Varying a nanobody against a molybdopterin synthase subunit

The starting design is a 123-residue nanobody modelled against the molybdopterin synthase sulfur carrier subunit from Alphaproteobacteria, where it covers a largely helical surface and an adjoining loop. All structures and outcomes here come from computation, and none has been measured.

Target sequence: MIIKYFSWVKDIVGKSEETISISPDIDTPEKLIDFLITKNEQYKKAFSKRATIKVAQNKIYISKSTKIKNDDEIAFFPPVTGG

Starting nanobody: EVQLLESGGGEVQPGGSLRLSCAASGFALSKGYNSWYRQAPGKQREWVSTITTGGSTYYAESVKGRFTISRDNAKNTLYLQMSSLRAEDTAVYYCATYRFFYIDEDTEVNEYWGQGTLVTVKP

Folding the sequences together gives this model.
Amino acid sequence: MIIKYFSWVKDIVGKSEETISISPDIDTPEKLIDFLITKNEQYKKAFSKRATIKVAQNKIYISKSTKIKNDDEIAFFPPVTGG
Amino acid sequence: EVQLLESGGGEVQPGGSLRLSCAASGFALSKGYNSWYRQAPGKQREWVSTITTGGSTYYAESVKGRFTISRDNAKNTLYLQMSSLRAEDTAVYYCATYRFFYIDEDTEVNEYWGQGTLVTVKP
């Protein structure tokens, strides 16, 4: 799985992308975020208010309950404001 | 109240093995994500391994193939089996558990940490 981080999510995590191998029990963005939070303080800080972070699967906006697979590209980014 | 108590640290020769234990009370480890971390002198704490609520295991590249995380739900105990130990594995090892609470699309995270157990790999 390729994970990409944008804007302040990228700045807090400290990287723009990474590749991880996930097992079938991590099958939603919600569970993926839970796993990432365990890796270090930067992930925990970035995802502590996950309602403020949007998710795309293969460049398509999805909910945090949408099924994902190990060969997906997952992007995390803040909401875009018009202003 | 949640308590985590690490044990099993000690001195070991290069190439040796140790098994760390983390006994939990006040929280069922199977209801959370459980992790091992380590901190060598003068370095930042680093992630070693995580086991999910579903039992899937993940490892840092530096320990993959040498360390095995496991959980005994009946004993409410987390383990780290370490083998092929090297001088760079010398560190204080910490266990932690994470409870996630989902409120709409928001999440609260409670984390609980043990006090650490020292592993020393002799030169």

Residues are numbered sequentially along each chain, without an antibody numbering scheme. At the centre, the nanobody's Tyr33, Tyr37, Trp47, Thr50, Tyr98 and Phe100 gather around the target helix running through Asp34, Phe35, Ile37, Thr38 and Lys39. On one side, the binding loop CDR2 meets the target loop around Asp25. On the other, CDR3 reaches target Glu30, Lys44, Arg50 and Ala51. Every variant is made by editing the nanobody, starting from the best design so far, and is compared with that design.

The first variant combines p.Thr50Leu in CDR2 with p.Asp106Tyr in CDR3, and predicted affinity decreases. Thr50 rests against target Phe35 and Thr38 and hydrogen-bonds to the latter, while Asp106 skims target residues Ser48 to Ala51. Leucine cannot supply that bond and tyrosine adds bulk, but the variant cannot be placed reliably, so either edit could be responsible.

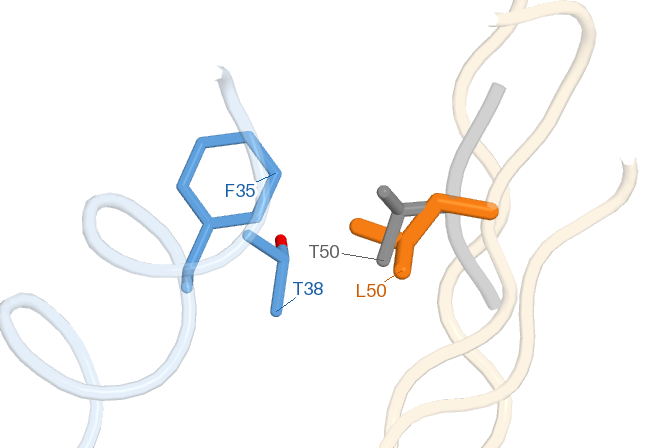
The edit p.Thr50Leu beside target Phe35 and Thr38, with the old side chain gray, the new one orange and target residues blue. The close-ups each come from a single predicted structure, whose polar contacts are dashed; the text follows the consensus of the predictions, so the two can differ.

With p.Gly55Lys in CDR2 and p.Asp106Trp in CDR3, the nanobody is predicted to bind worse. Gly55 only grazes target Asp25, and Asp106 is just as lightly engaged. No dependable model of the complex emerges. A light contact may not mean there is room for a large side chain.

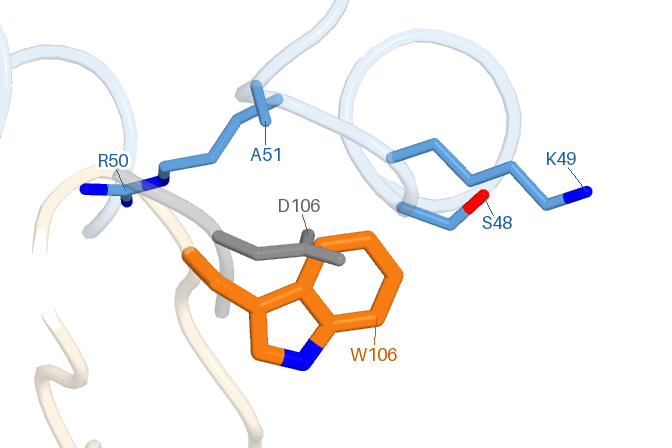
The edit p.Asp106Trp near target Ser48, Lys49, Arg50 and Ala51.

Pairing p.Ser56Gly in CDR2 with p.Glu105Asp in CDR3 is computed to be favorable. Position 56 gives up its hydrogen bond to target Asp25, and the nanobody's Tyr58 gains one to that residue. Position 105 loses its backbone hydrogen bond and most of its contact with target Ala51. Removing the serine side chain may let Tyr58 settle against the loop, although this variant cannot separate the edits. Both are carried forward.

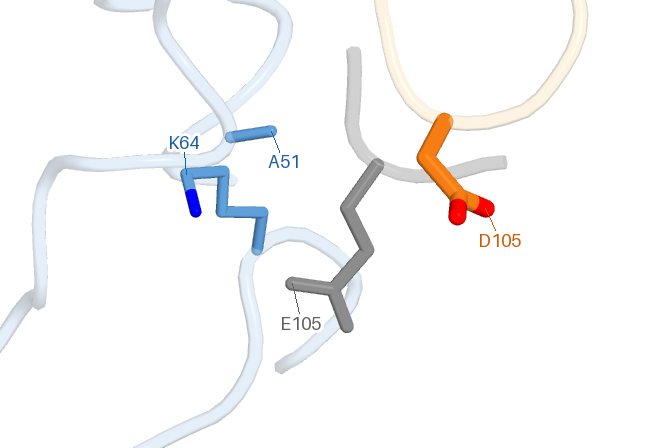
The edit p.Glu105Asp with target Ala51 and Lys64.

Next comes p.Tyr102Lys in CDR3, and predicted affinity increases greatly. The tyrosine lies against target Glu30 and hydrogen-bonds to Asp34, whereas the lysine forms a salt bridge with Glu30. A flexible, positive side chain plausibly suits this acidic patch. The rest of the loop adjusts too: Asp106 now nestles against target Ala51 and bonds to its backbone, and Thr107 switches its hydrogen bond from target Arg50 to Glu30. Lys102 joins the best design so far.

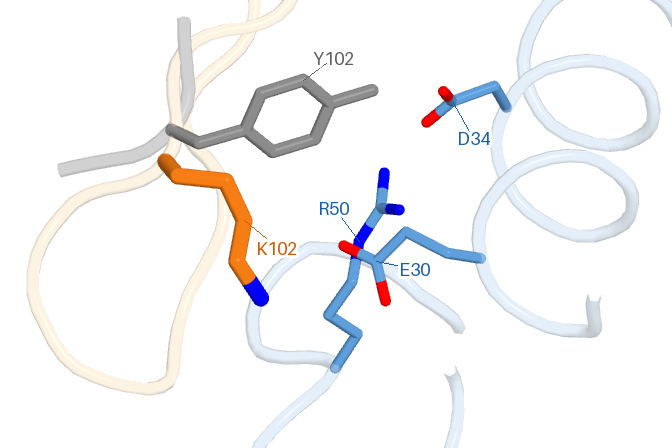
The edit p.Tyr102Lys among target Glu30, Asp34 and Arg50.

For p.Thr52Leu in CDR2, the predicted effect is strongly negative. Threonine hydrogen-bonds to target Asp25, while leucine simply presses against Asp25 and Ile26. The backbones of nanobody Gly55 and Gly56 pick up bonds to Asp25, but Tyr58 loses its own, and Tyr33 loses one to the backbone of target Lys31. A hydrophobic group beside the carboxylate appears to upset the surrounding polar network.

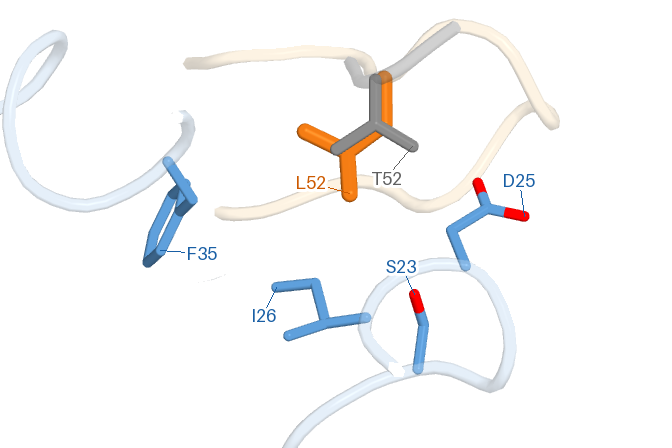
The edit p.Thr52Leu beside target Ser23, Asp25, Ile26 and Phe35.

Combining p.Lys31Gly in CDR1 with p.Lys102Tyr in CDR3 decreases predicted affinity. The nanobody's position 31 has no lasting contact with the target in either form. Restoring Tyr102 trades the salt bridge with target Glu30 for a hydrogen bond to Asp34 and contact with Arg50, and nanobody Asp106 lets go of the target backbone. This agrees with the earlier preference for lysine, though an indirect effect of Gly31 remains possible.

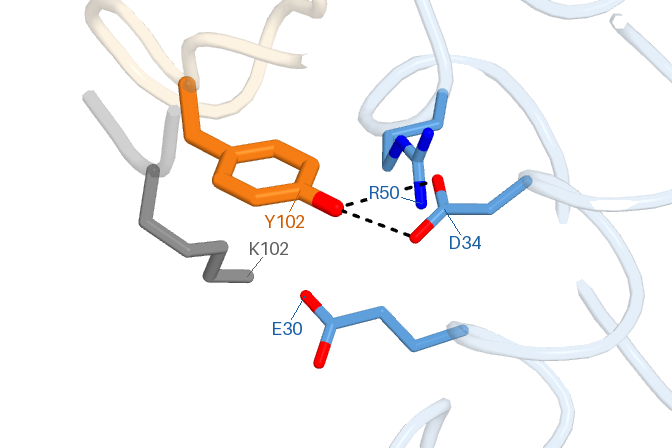
The edit p.Lys102Tyr among target Glu30, Asp34 and Arg50.

The CDR1 edit p.Tyr33Asn is computed to be highly unfavorable. The tyrosine spreads across target Asp34, Phe35 and Thr38 and hydrogen-bonds to the backbone of target Lys31. Asparagine offers only a bond to the Asp34 backbone, and nanobody Thr50 also loses its packing against target Thr38. A small polar group apparently cannot replace a broad ring on this helix.

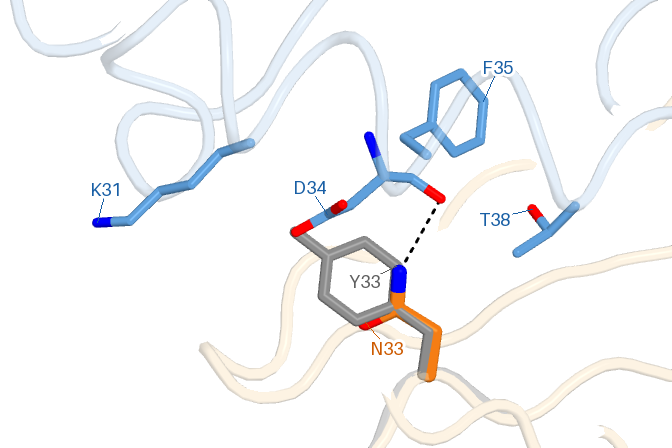
The edit p.Tyr33Asn against target Lys31, Asp34, Phe35 and Thr38.

A variant carrying p.Phe100Asn in CDR3 is predicted to bind much worse. The phenyl ring covers target Asp34 and Ile37, and asparagine exchanges that coverage for a hydrogen bond to Asp34. Nanobody Val109 comes into contact with Ile37, while Tyr58 loses its bond to target Asp25. The likely cost is the loss of nonpolar surface over the isoleucine.

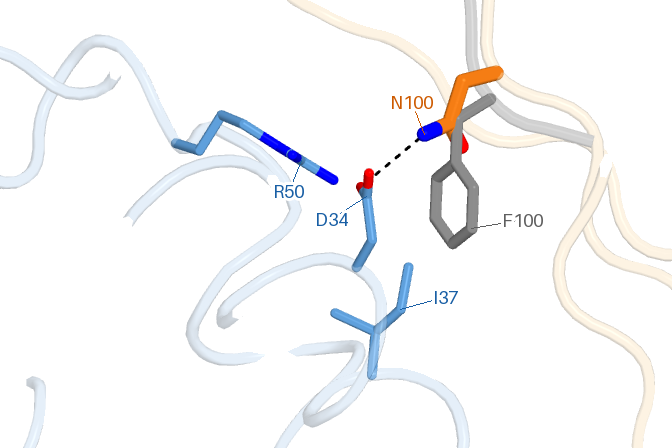
The edit p.Phe100Asn near target Asp34, Ile37 and Arg50.

When p.Gly56Ser returns serine to CDR2, predicted affinity decreases sharply. Glycine only brushes target Ser23 and Asp25. Serine hydrogen-bonds to both, yet the bond from nanobody Tyr58 to Asp25 disappears. This variant isolates position 56 and supports the idea that serine competes with Tyr58. Extra hydrogen bonds at one residue need not improve the whole interface.

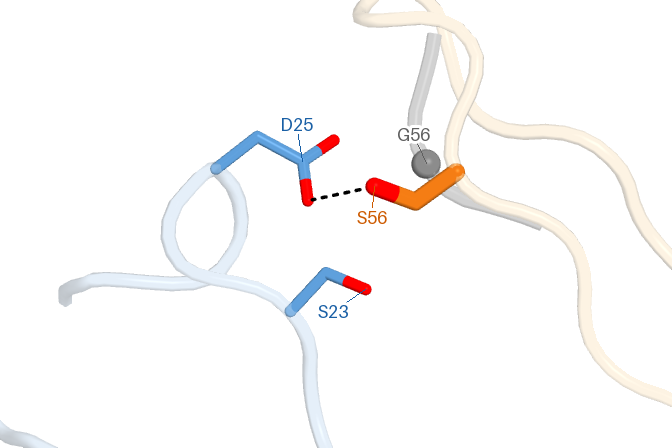
The edit p.Gly56Ser beside target Ser23 and Asp25.

Together, p.Gly56Arg and p.Asp105Trp have a strongly negative predicted effect. Both replace small residues at the fringe of the site, Gly56 by the target's Asp25 loop and Asp105 by target Ala51. Crowding is a reasonable guess, but the variant's position on the target is too uncertain to show it.

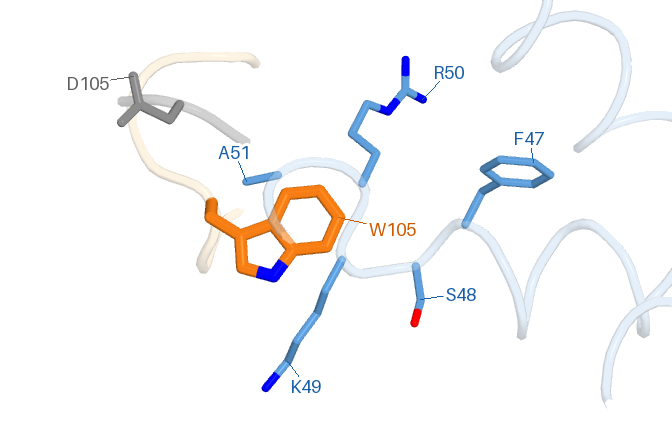
The edit p.Asp105Trp, overlaid on the earlier design's pose, near target residues Phe47 to Ala51.

With p.Thr50Gln alone in CDR2, the nanobody is predicted to bind far worse. Threonine fits against target Phe35 and Thr38 while hydrogen-bonding to Thr38. Glutamine is also polar, but longer and more flexible. No trustworthy arrangement is found for it, so the need for a compact side chain here is an inference.

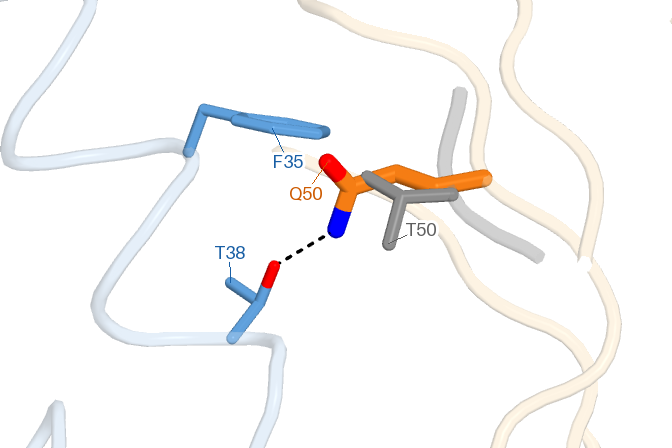
The edit p.Thr50Gln beside target Phe35 and Thr38.

The CDR3 pair p.Phe100His and p.Asp106Ser is computed to be very unfavorable. In the best design so far, Phe100 covers target Asp34 and Ile37, while Asp106 lies against target Lys49 and Ala51 and bonds to the backbone of Arg50 and Ala51. Histidine is more polar than phenylalanine and serine has less reach than aspartate. Either could matter, and the new contacts cannot be resolved.

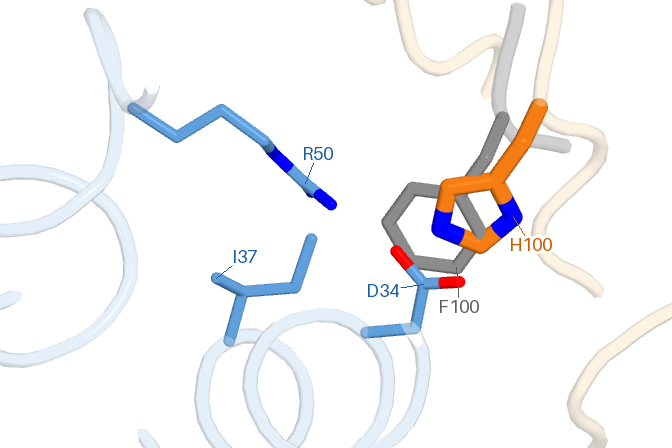
The edit p.Phe100His near target Asp34, Ile37 and Arg50.

Another variant joins p.Tyr33Asn in CDR1 to p.Gly54Arg in CDR2, and predicted affinity decreases steeply. Gly54 sits just within reach of target Asp25, where an arginine could in principle pair with the acid, but no reliable complex is obtained. Since Asn33 is already very costly alone, this says little about Arg54 except that it brings no rescue.

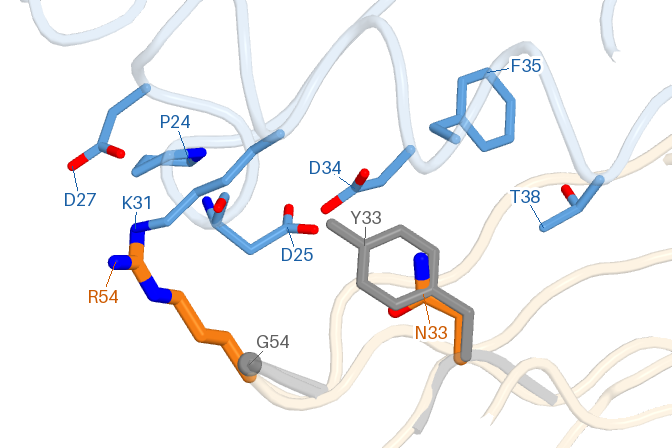
The edits p.Tyr33Asn and p.Gly54Arg, overlaid on the earlier design's pose, with target Asp25, Lys31, Asp34, Phe35 and Thr38.

For p.Tyr33Arg in CDR1, the predicted effect is large and negative. Arginine has length, but it puts a charge where the tyrosine ring meets target Phe35 and Thr38. Its own contacts remain uncertain. Taken with the asparagine result, this suggests that the site favors the ring's shape and character over size alone.

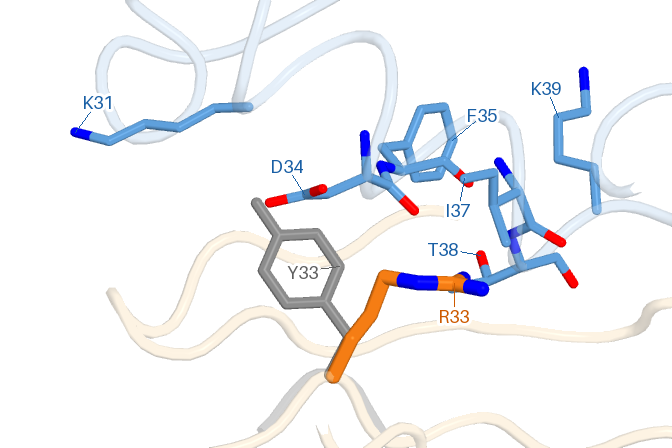
The edit p.Tyr33Arg, overlaid on the earlier design's pose, with target Lys31, Asp34, Phe35 and Thr38.

Making p.Phe100Asn and p.Asp106Tyr together in CDR3 gives a variant predicted to bind much worse. It lacks both the ring over target Ile37 and the aspartate by the backbone of target Arg50 and Ala51, and it has no convincing placement. Asn100 alone is strongly unfavorable, so the share due to Tyr106 is unknown.

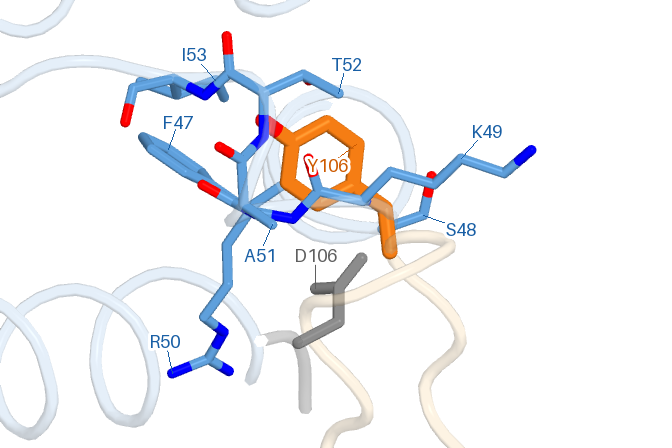
The edit p.Asp106Tyr, overlaid on the earlier design's pose, near target residues Phe47 to Ile53.

With p.Phe100Tyr and p.Asn110Tyr, both in CDR3, predicted affinity increases. Tyr100 keeps the ring against target Asp34 and Ile37 and adds a hydrogen bond to the Asp34 backbone. Position 110 makes no persistent target contact before or after. Elsewhere, nanobody Asp105 settles against target Ala51, Val109 meets target Ile37, and Glu111 is no longer close to the like charge of target Glu41. The added hydroxyl at position 100 is a plausible explanation, but Tyr110 could help by shaping the loop. Both edits are kept.

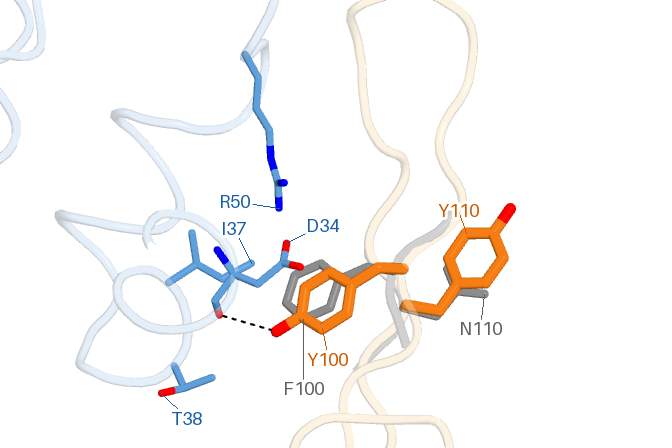
The edits p.Phe100Tyr and p.Asn110Tyr with target Asp34, Ile37, Thr38 and Arg50.

This variant is the best design overall. It carries p.Ser56Gly, p.Phe100Tyr, p.Tyr102Lys, p.Glu105Asp and p.Asn110Tyr, has a confidently modelled interface, and is predicted to bind far better than the start.

Final nanobody: EVQLLESGGGEVQPGGSLRLSCAASGFALSKGYNSWYRQAPGKQREWVSTITTGGGTYYAESVKGRFTISRDNAKNTLYLQMSSLRAEDTAVYYCATYRYFKIDDDTEVYEYWGQGTLVTVKP

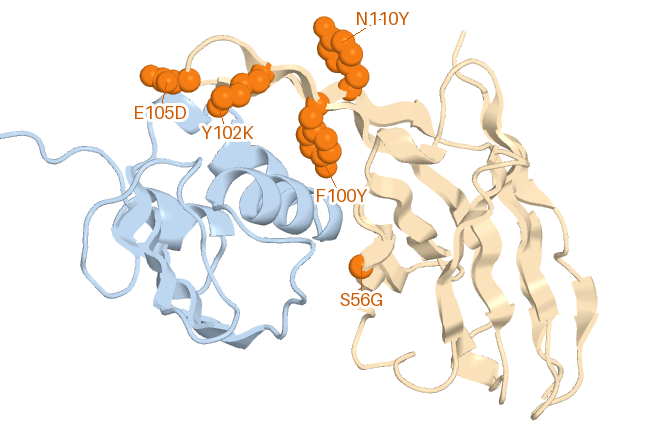
The whole final complex, with the target pale blue, the nanobody pale orange and side chains that differ from the start as orange spheres.

Against this target, the predictions favor aromatic coverage of the central helix. That means tyrosine at nanobody position 33 and tyrosine or phenylalanine at 100, with compact Thr50 bonding to target Thr38. Framework residues Tyr37 and Trp47 and CDR3's Tyr98 complete this core, though no variant tests them.

At the target's Asp25 loop, the favored arrangement is a small polar Thr52 and a glycine at 56, which seems to leave Tyr58 free to bond with the acid. In CDR3, the predictions favor Lys102 opposite target Glu30 and retain Asp106 against the backbone of target Arg50 and Ala51, while Glu111 pairs with target Lys44. Asp105 and Tyr110 are compatible with this interface, but their separate value is unknown.

The predictions argue against replacing the central rings with small polar or charged groups, lengthening Thr50, putting leucine at 52 or restoring serine at 56. Bulky residues at 54 to 56, 105 and 106 also warrant caution, although they appear only in paired edits. Throughout, a new hydrogen bond is best judged alongside the packing and neighbouring bonds it displaces.